# Mutations in a nanobody designed against an FlgD Ig-like domain-containing protein

The target is an FlgD Ig-like domain-containing protein from the FCB group.

Target sequence: MQLKQNYPNPFNPATTIPFALSADLFANGHRPVVSLKIYNVLAQLVATPILQGSGEQVDNLQLSCSSATECSFSAYWDGNVRSTGQQAASGVYIYQLVVDGRRFTKKMIIMK

Starting nanobody, numbered sequentially along the chain: QVQLVETGGGLVQAGGSLRLSCAASGNIGRAEVTGWYRQAPGKQRELVAAILRGGKTIYADSVQGRFTISRDNAKNAVYLQMNSLTPEDTAVYFCNALYDDPSSPLGFRFYWGQGTQVTVSS

Predicted complex (target, then binder):
Amino acid sequence: MQLKQNYPNPFNPATTIPFALSADLFANGHRPVVSLKIYNVLAQLVATPILQGSGEQVDNLQLSCSSATECSFSAYWDGNVRSTGQQAASGVYIYQLVVDGRRFTKKMIIMK
Amino acid sequence: QVQLVETGGGLVQAGGSLRLSCAASGNIGRAEVTGWYRQAPGKQRELVAAILRGGKTIYADSVQGRFTISRDNAKNAVYLQMNSLTPEDTAVYFCNALYDDPSSPLGFRFYWGQGTQVTVSS
């Protein structure tokens, strides 16, 4: 299970956030619940990216997988701040993946 | 716990220069990001400049080319050289450091200084 580095990084205005879940998380018909959220250095929520393919926000989202070993997903962030609709400023941002309550965090950089 | 203390603020004429210093009580070389933010009255706190552990620097558009961030790990200090100041640069300037901390809710721990006032007169 792995939260991966976003690409491009640094980025402007958009980035892809890849993550992989072990097939074990889907065993016995279980569907893991995932959230992926983006924060600034004031710990304020900036955005919830969407899952590529479905277009659903990655917010308490149940995932499915048919792979025997590893299931790969990608989230997309267009660089817009959810509360304002404006593009996020240059700076350091934190993205956190939560999978069934387990937390994984990385940082990313916007450079305009 | 890391303490950050800013110095070097003051009153300066437009077009002038100031150098801000941020002294850290902990190992600043282990911080993932260190930097400077500013807050003018009635405005939100905004990024001015940051430097990553690997040395990469980031600047707000409004200060690009005028301000330079640097770090001295041996002195546990971060600096902001501010040139060509304008009245729009008037704000309280805050030093910030972000460390890895898996026990924290966001996986990082943030430290802030108490701020130093910079006032640029026209």

All structures are computer models, and every effect on binding is predicted from their interfaces, not measured.

## Trial 1: P105R, F108W and F110I

With these CDR3 mutations, the binder underperforms the starting design in silico, so that design remains the template. Arg105 keeps proline's backbone hydrogen bonds to target Gln96 and Arg103. Trp108 trades target Lys106 for Tyr39, while Ile110 holds target Val41 but loses Ile94. The salt bridge to target Lys107 passes from binder Glu32 to Asp100. Thinner hydrophobic packing may contribute, though no mutation is isolated.

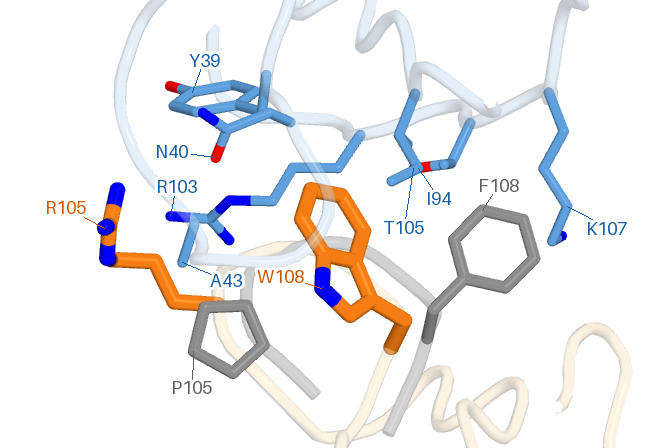
F108W and P105R with target Tyr39, Ile94, Arg103 and Thr105; old side chains are gray, new ones orange and target residues blue. These views use one predicted model apiece and draw its polar contacts as dashes; the text follows the consensus of the predictions, so the two can differ.

## Trial 2: Y59I

Y59I leaves computed binding about level, and the template stands. In CDR2, tyrosine only grazes target Ser90, and isoleucine only grazes target Met111. Binder Leu47 and Trp112 gain hydrogen bonds to the target backbone without evident benefit.

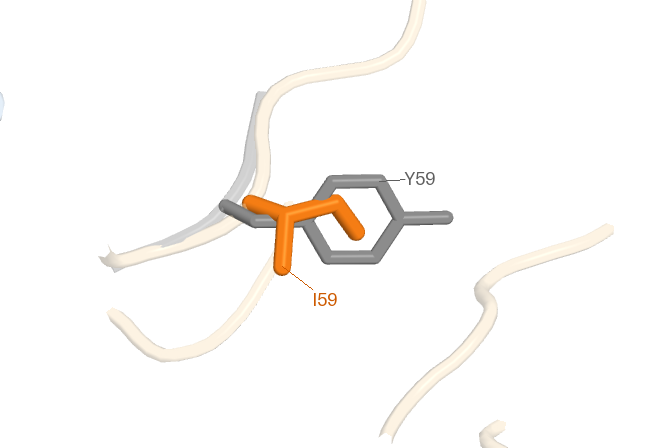
Y59I, with the old binder laid onto the new pose and no target residue close enough to draw.

## Trial 3: P105Q

The calculation has no real preference between P105Q and the template, which stays. Gln105 retains the backbone hydrogen bond to target Gln96 but drops the one to Arg103, which therefore seems dispensable.

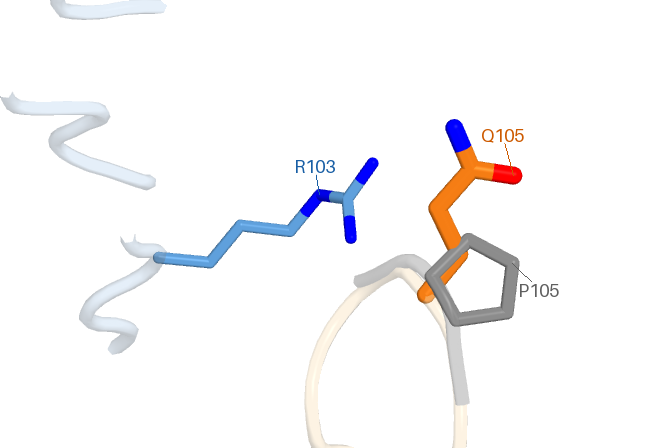
P105Q with target Arg103.

## Trial 4: L52Y, S104Y and F110L

This combination is predicted to bind far worse and is discarded. Tyr52 rests on target Ile109 as leucine did, and Tyr104 finds no lasting contact where serine brushed target Arg103. Leu110 loses target Ile94, and binder Phe108 leaves target Thr105. New backbone hydrogen bonds from the framework to target Ser90 and Lys112 apparently cannot compensate.

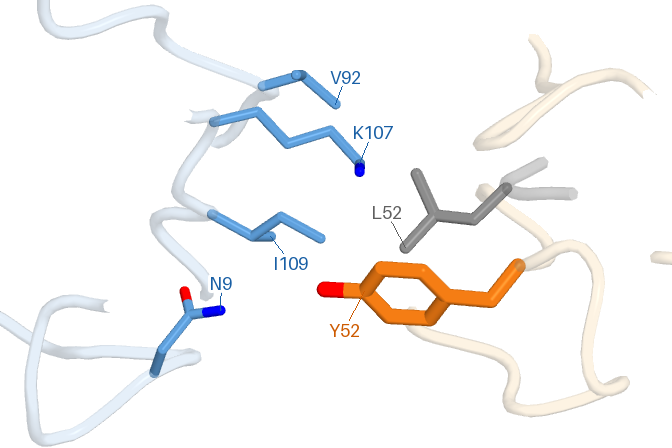
L52Y with target Asn9, Val92, Lys107 and Ile109.

## Trial 5: P105D

P105D performs much like the template in silico and is not adopted. Asp105 keeps the backbone hydrogen bond to target Gln96 and replaces the one to Arg103 with a salt bridge. The cost of desolvating both charges may cancel their attraction.

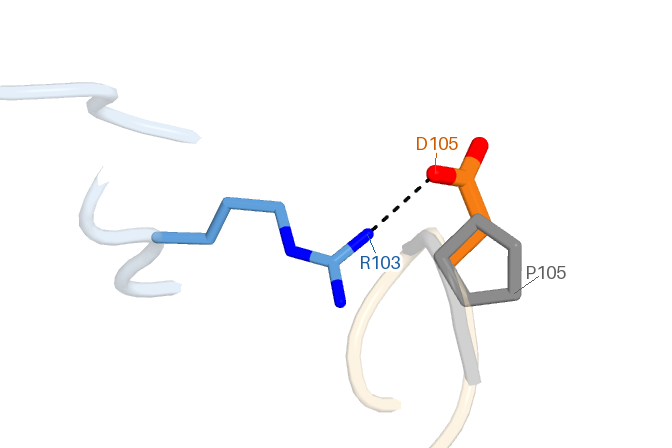
P105D with target Arg103.

## Trial 6: I58K and F110L

Computed binding goes down with this pair, leaving the template unchanged. The pose shifts, and Lys58 in CDR2 lies against target Pro10 instead of Ile109. Binder Leu52 also leaves Ile109, and Leu110 again misses target Ile94. Either a charge beside nonpolar surface or the missing aromatic ring could be responsible.

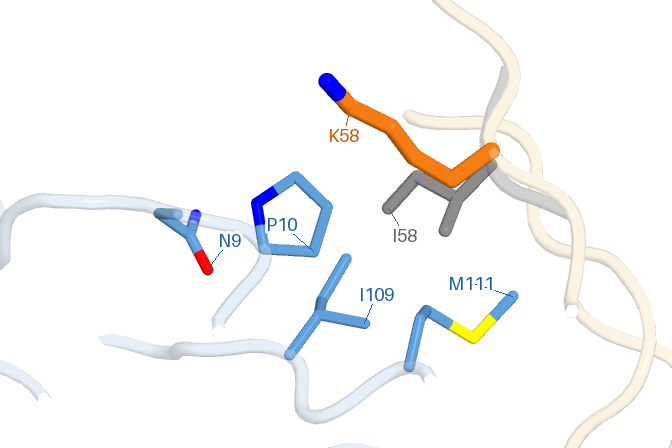
I58K with target Pro10, Ile109 and Met111, the old binder laid onto the new pose.

## Trial 7: V33M and I58F

Together, V33M and I58F are predicted to bind about as well as the template, which is retained. Met33 in CDR1 keeps target Val92 but exchanges Lys107 for Ile109, and binder Glu32 stops packing against Lys107. Phe58 covers target Pro10 as well as Ile109. These gains and losses may offset each other.

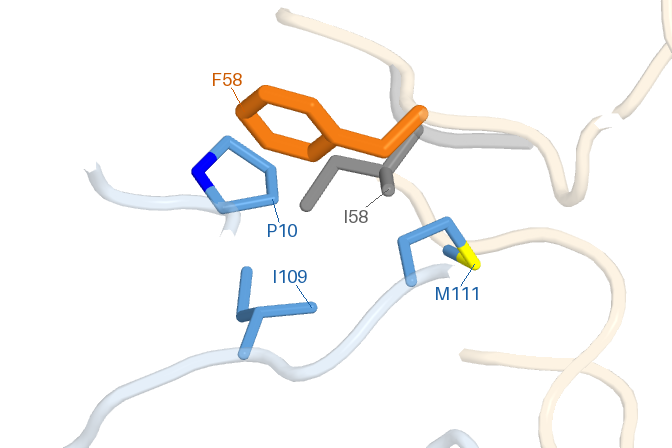
I58F with target Pro10, Ile109 and Met111, the old binder laid onto the new pose.

## Trial 8: K56N and L106I

These mutations make little difference to the calculation and are not carried forward. Asn56 in CDR2 gives up lysine's contact with target Pro10. Ile106 preserves leucine's packing on target Tyr39 and Ala43 but lacks its backbone hydrogen bond to Thr105. Neither lost contact appears essential.

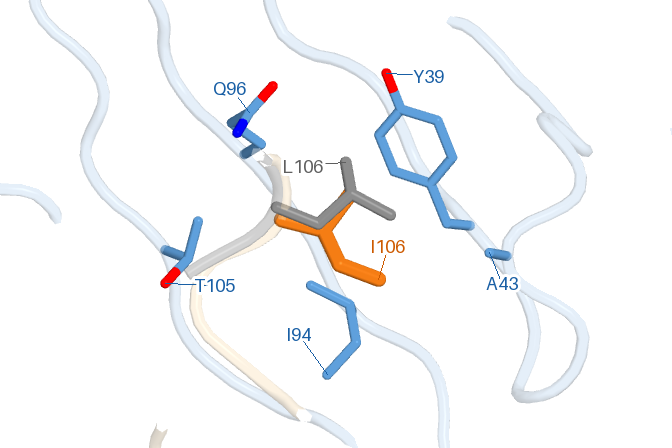
L106I with target Tyr39, Ala43, Ile94, Gln96 and Thr105.

## Trial 9: I58F

On its own, I58F outperforms the template in silico and becomes the new template. The ring spans target Pro10 and Ile109, where isoleucine reached only Ile109, and this broader nonpolar contact is the likely benefit. Binder Leu47 also gains target Met111 and a backbone hydrogen bond to Ser90, but both appear in trial 8 without improvement. The comparison with trial 7 implies that V33M cancels the advantage of Phe58.

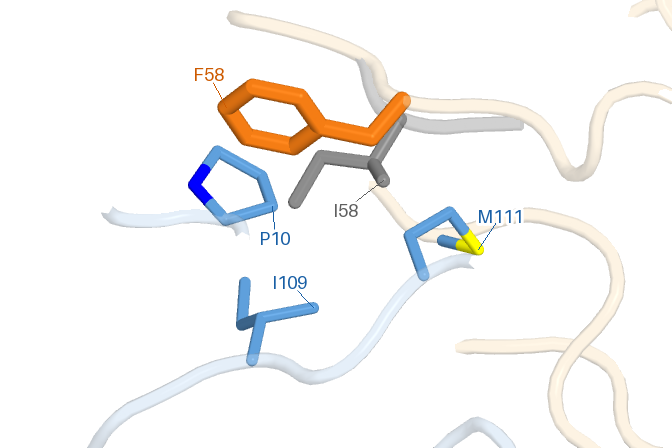
I58F alone with target Pro10, Ile109 and Met111, the old binder laid onto the new pose.

## Trial 10: V33I and L52D

The calculation favors this pair, and both mutations join the template. Ile33 reaches target Ile109 while, unlike methionine, keeping both Val92 and Lys107. Asp52 makes no persistent contact, but leucine was by now only skimming Ile109. Binder Tyr37 also packs on target Val41. Fuller packing by Ile33 is a plausible cause, although its effect cannot be separated from that of Asp52.

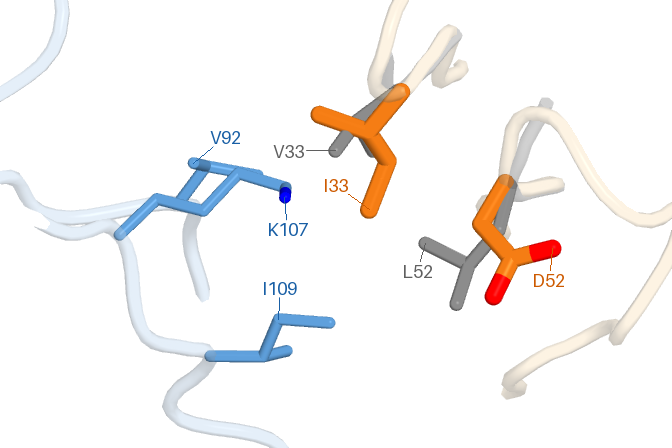
V33I and L52D with target Val92, Lys107 and Ile109.

## Trial 11: L98P

Computed binding falls sharply with L98P, so the template keeps Leu98. This CDR3 leucine packs against target Ile94, whereas proline meets Lys107 instead. Binder Ile33 loses target Lys107, and binder Tyr37 and Trp112 lose interactions with target Val41. Proline restricts the backbone and has no amide hydrogen to donate, so it may distort the loop's base as well as removing hydrophobic bulk.

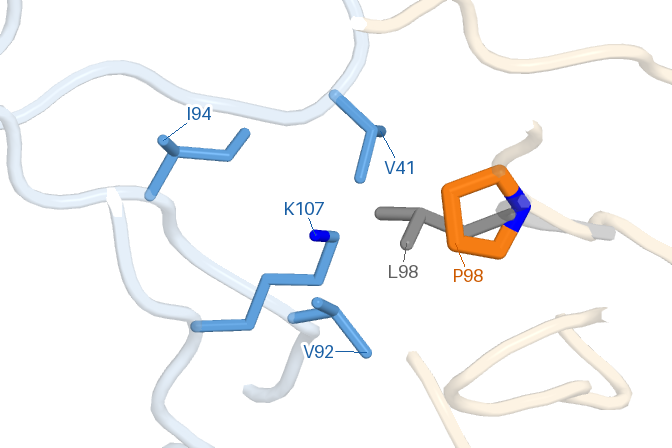
L98P with target Val41, Val92, Ile94 and Lys107.

## Trial 12: G29S, E32D and D100Y

This variant is predicted to bind better and takes over as the template. In CDR1, Asp32 preserves glutamate's packing and salt bridge with target Lys107. Binder positions 29 and 100 have no stable target contact before or after mutation, and Leu98 replaces Tyr37 among the binder residues on target Val41. The contacts do not explain the gain.

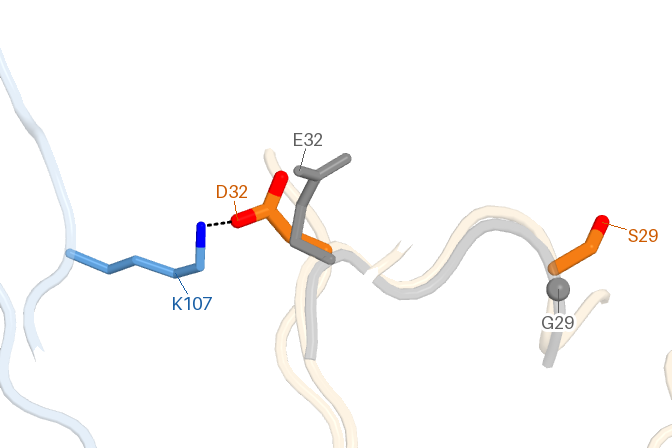
E32D and G29S with target Lys107.

## Trial 13: P102F

With P102F, computed binding barely moves, and the template is unchanged. Proline at this CDR3 position has no steady partner, and phenylalanine merely brushes target Arg103, probably burying too little surface to matter.

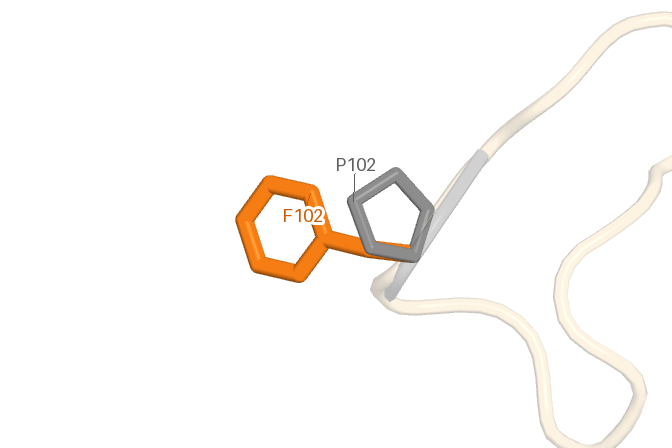
P102F, with no target residue close enough to draw.

## Trial 14: F58R, N96R and L106R

These arginine mutations are strongly disfavored by the calculation and are dropped. The variant cannot be placed reliably on the target, so its contacts are unknown. In the template, Phe58 covers target Pro10 and Ile109, Leu106 meets target Tyr39 and Ala43, and Asn96 in CDR3 grazes target Val41. Charges probably suit these largely nonpolar sites poorly.

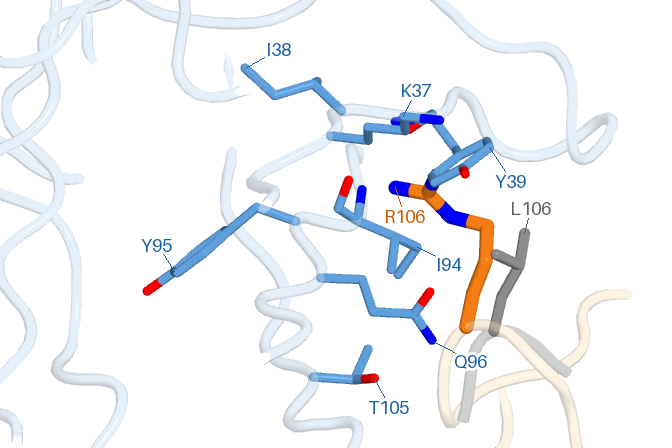
L106R with target Tyr39, Ile94, Gln96 and Thr105, the variant laid onto the earlier design's pose.

## Trial 15: P102S, S104G and P105Y

The template is kept, as this variant underperforms it in silico. Binder positions 102 and 104 still lack steady contacts. Tyr105 packs on target Ala43 but forfeits the backbone hydrogen bond to Gln96. Binder Leu106 gains target Ile94 and Thr105, while Leu98 leaves target Val41. The lost bond may matter, as may the flexibility introduced by removing two prolines and adding glycine.

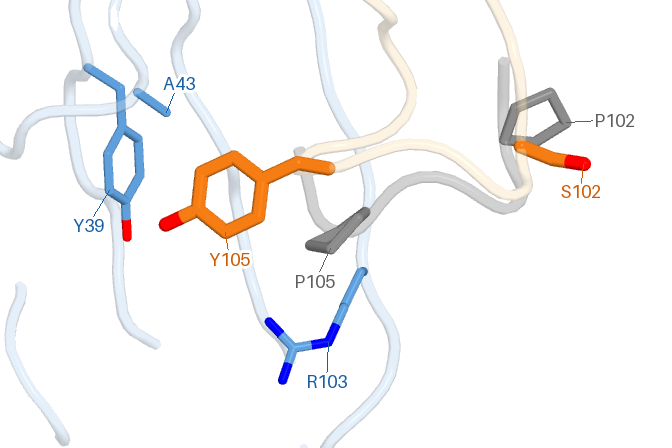
P105Y and P102S with target Tyr39, Ala43 and Arg103.

## Trial 16: L98N and F110A

Predicted binding is far worse with L98N and F110A, and neither is kept. Both original side chains pack on target Val41, and Phe110 also covers Ile94. Polar Asn98 and small Ala110 scarcely reach the target, and binder Trp112 loses target Leu42. The pair appears to hollow out the hydrophobic center of the interface.

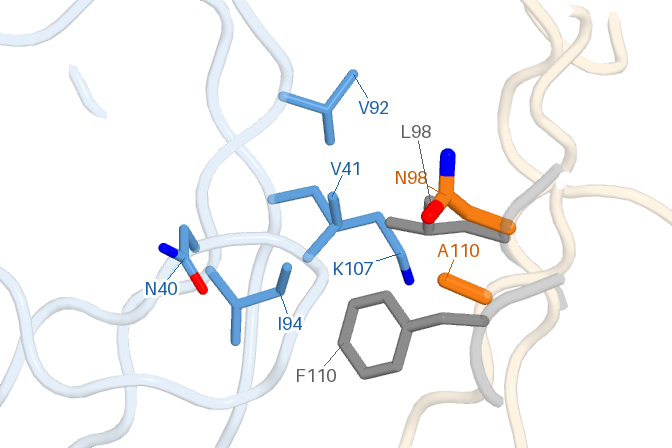
F110A and L98N with target Val41, Val92, Ile94 and Lys107.

## The final design and the target's preferences

The best design is the template from trial 12, which carries G29S, E32D, V33I, L52D, I58F and D100Y. It has a confidently modelled interface and is predicted to bind far better than the starting nanobody.

Final sequence: QVQLVETGGGLVQAGGSLRLSCAASGNISRADITGWYRQAPGKQRELVAAIDRGGKTFYADSVQGRFTISRDNAKNAVYLQMNSLTPEDTAVYFCNALYYDPSSPLGFRFYWGQGTQVTVSS

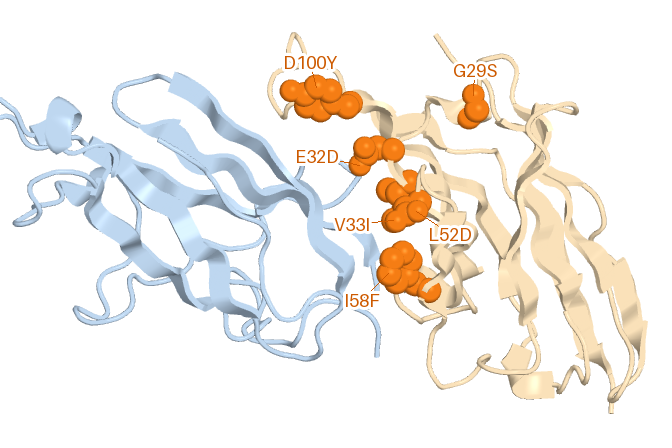
The final complex, with the target pale blue, the binder pale orange and side chains that differ from the start as orange spheres.

The predictions favor broad hydrophobic coverage of this target. Around target Val41, Leu42 and Ile94, the binder supplies Leu98, Phe108, Phe110 and Trp112. Target Pro10 and Ile109 suit an aromatic ring at binder position 58, the one gain isolated to a single mutation. The favored designs also place branched Ile33 on target Val92, Lys107 and Ile109, an acidic residue 32 against target Lys107, and an aliphatic residue 106 on target Tyr39 and Ala43. Framework Tyr37, Leu47 and Asp61 hydrogen-bond to the target backbone at Val92, Ser90 and Lys112, respectively.

Binder positions 59, 102 and 105 tolerate the single mutations tried, without computed benefit. The calculations argue against proline at 98 and, in the presence of Phe58, methionine at 33. They also disfavor every variant with a smaller residue at 110 or a positive charge at 58, although those changes are only tested alongside others.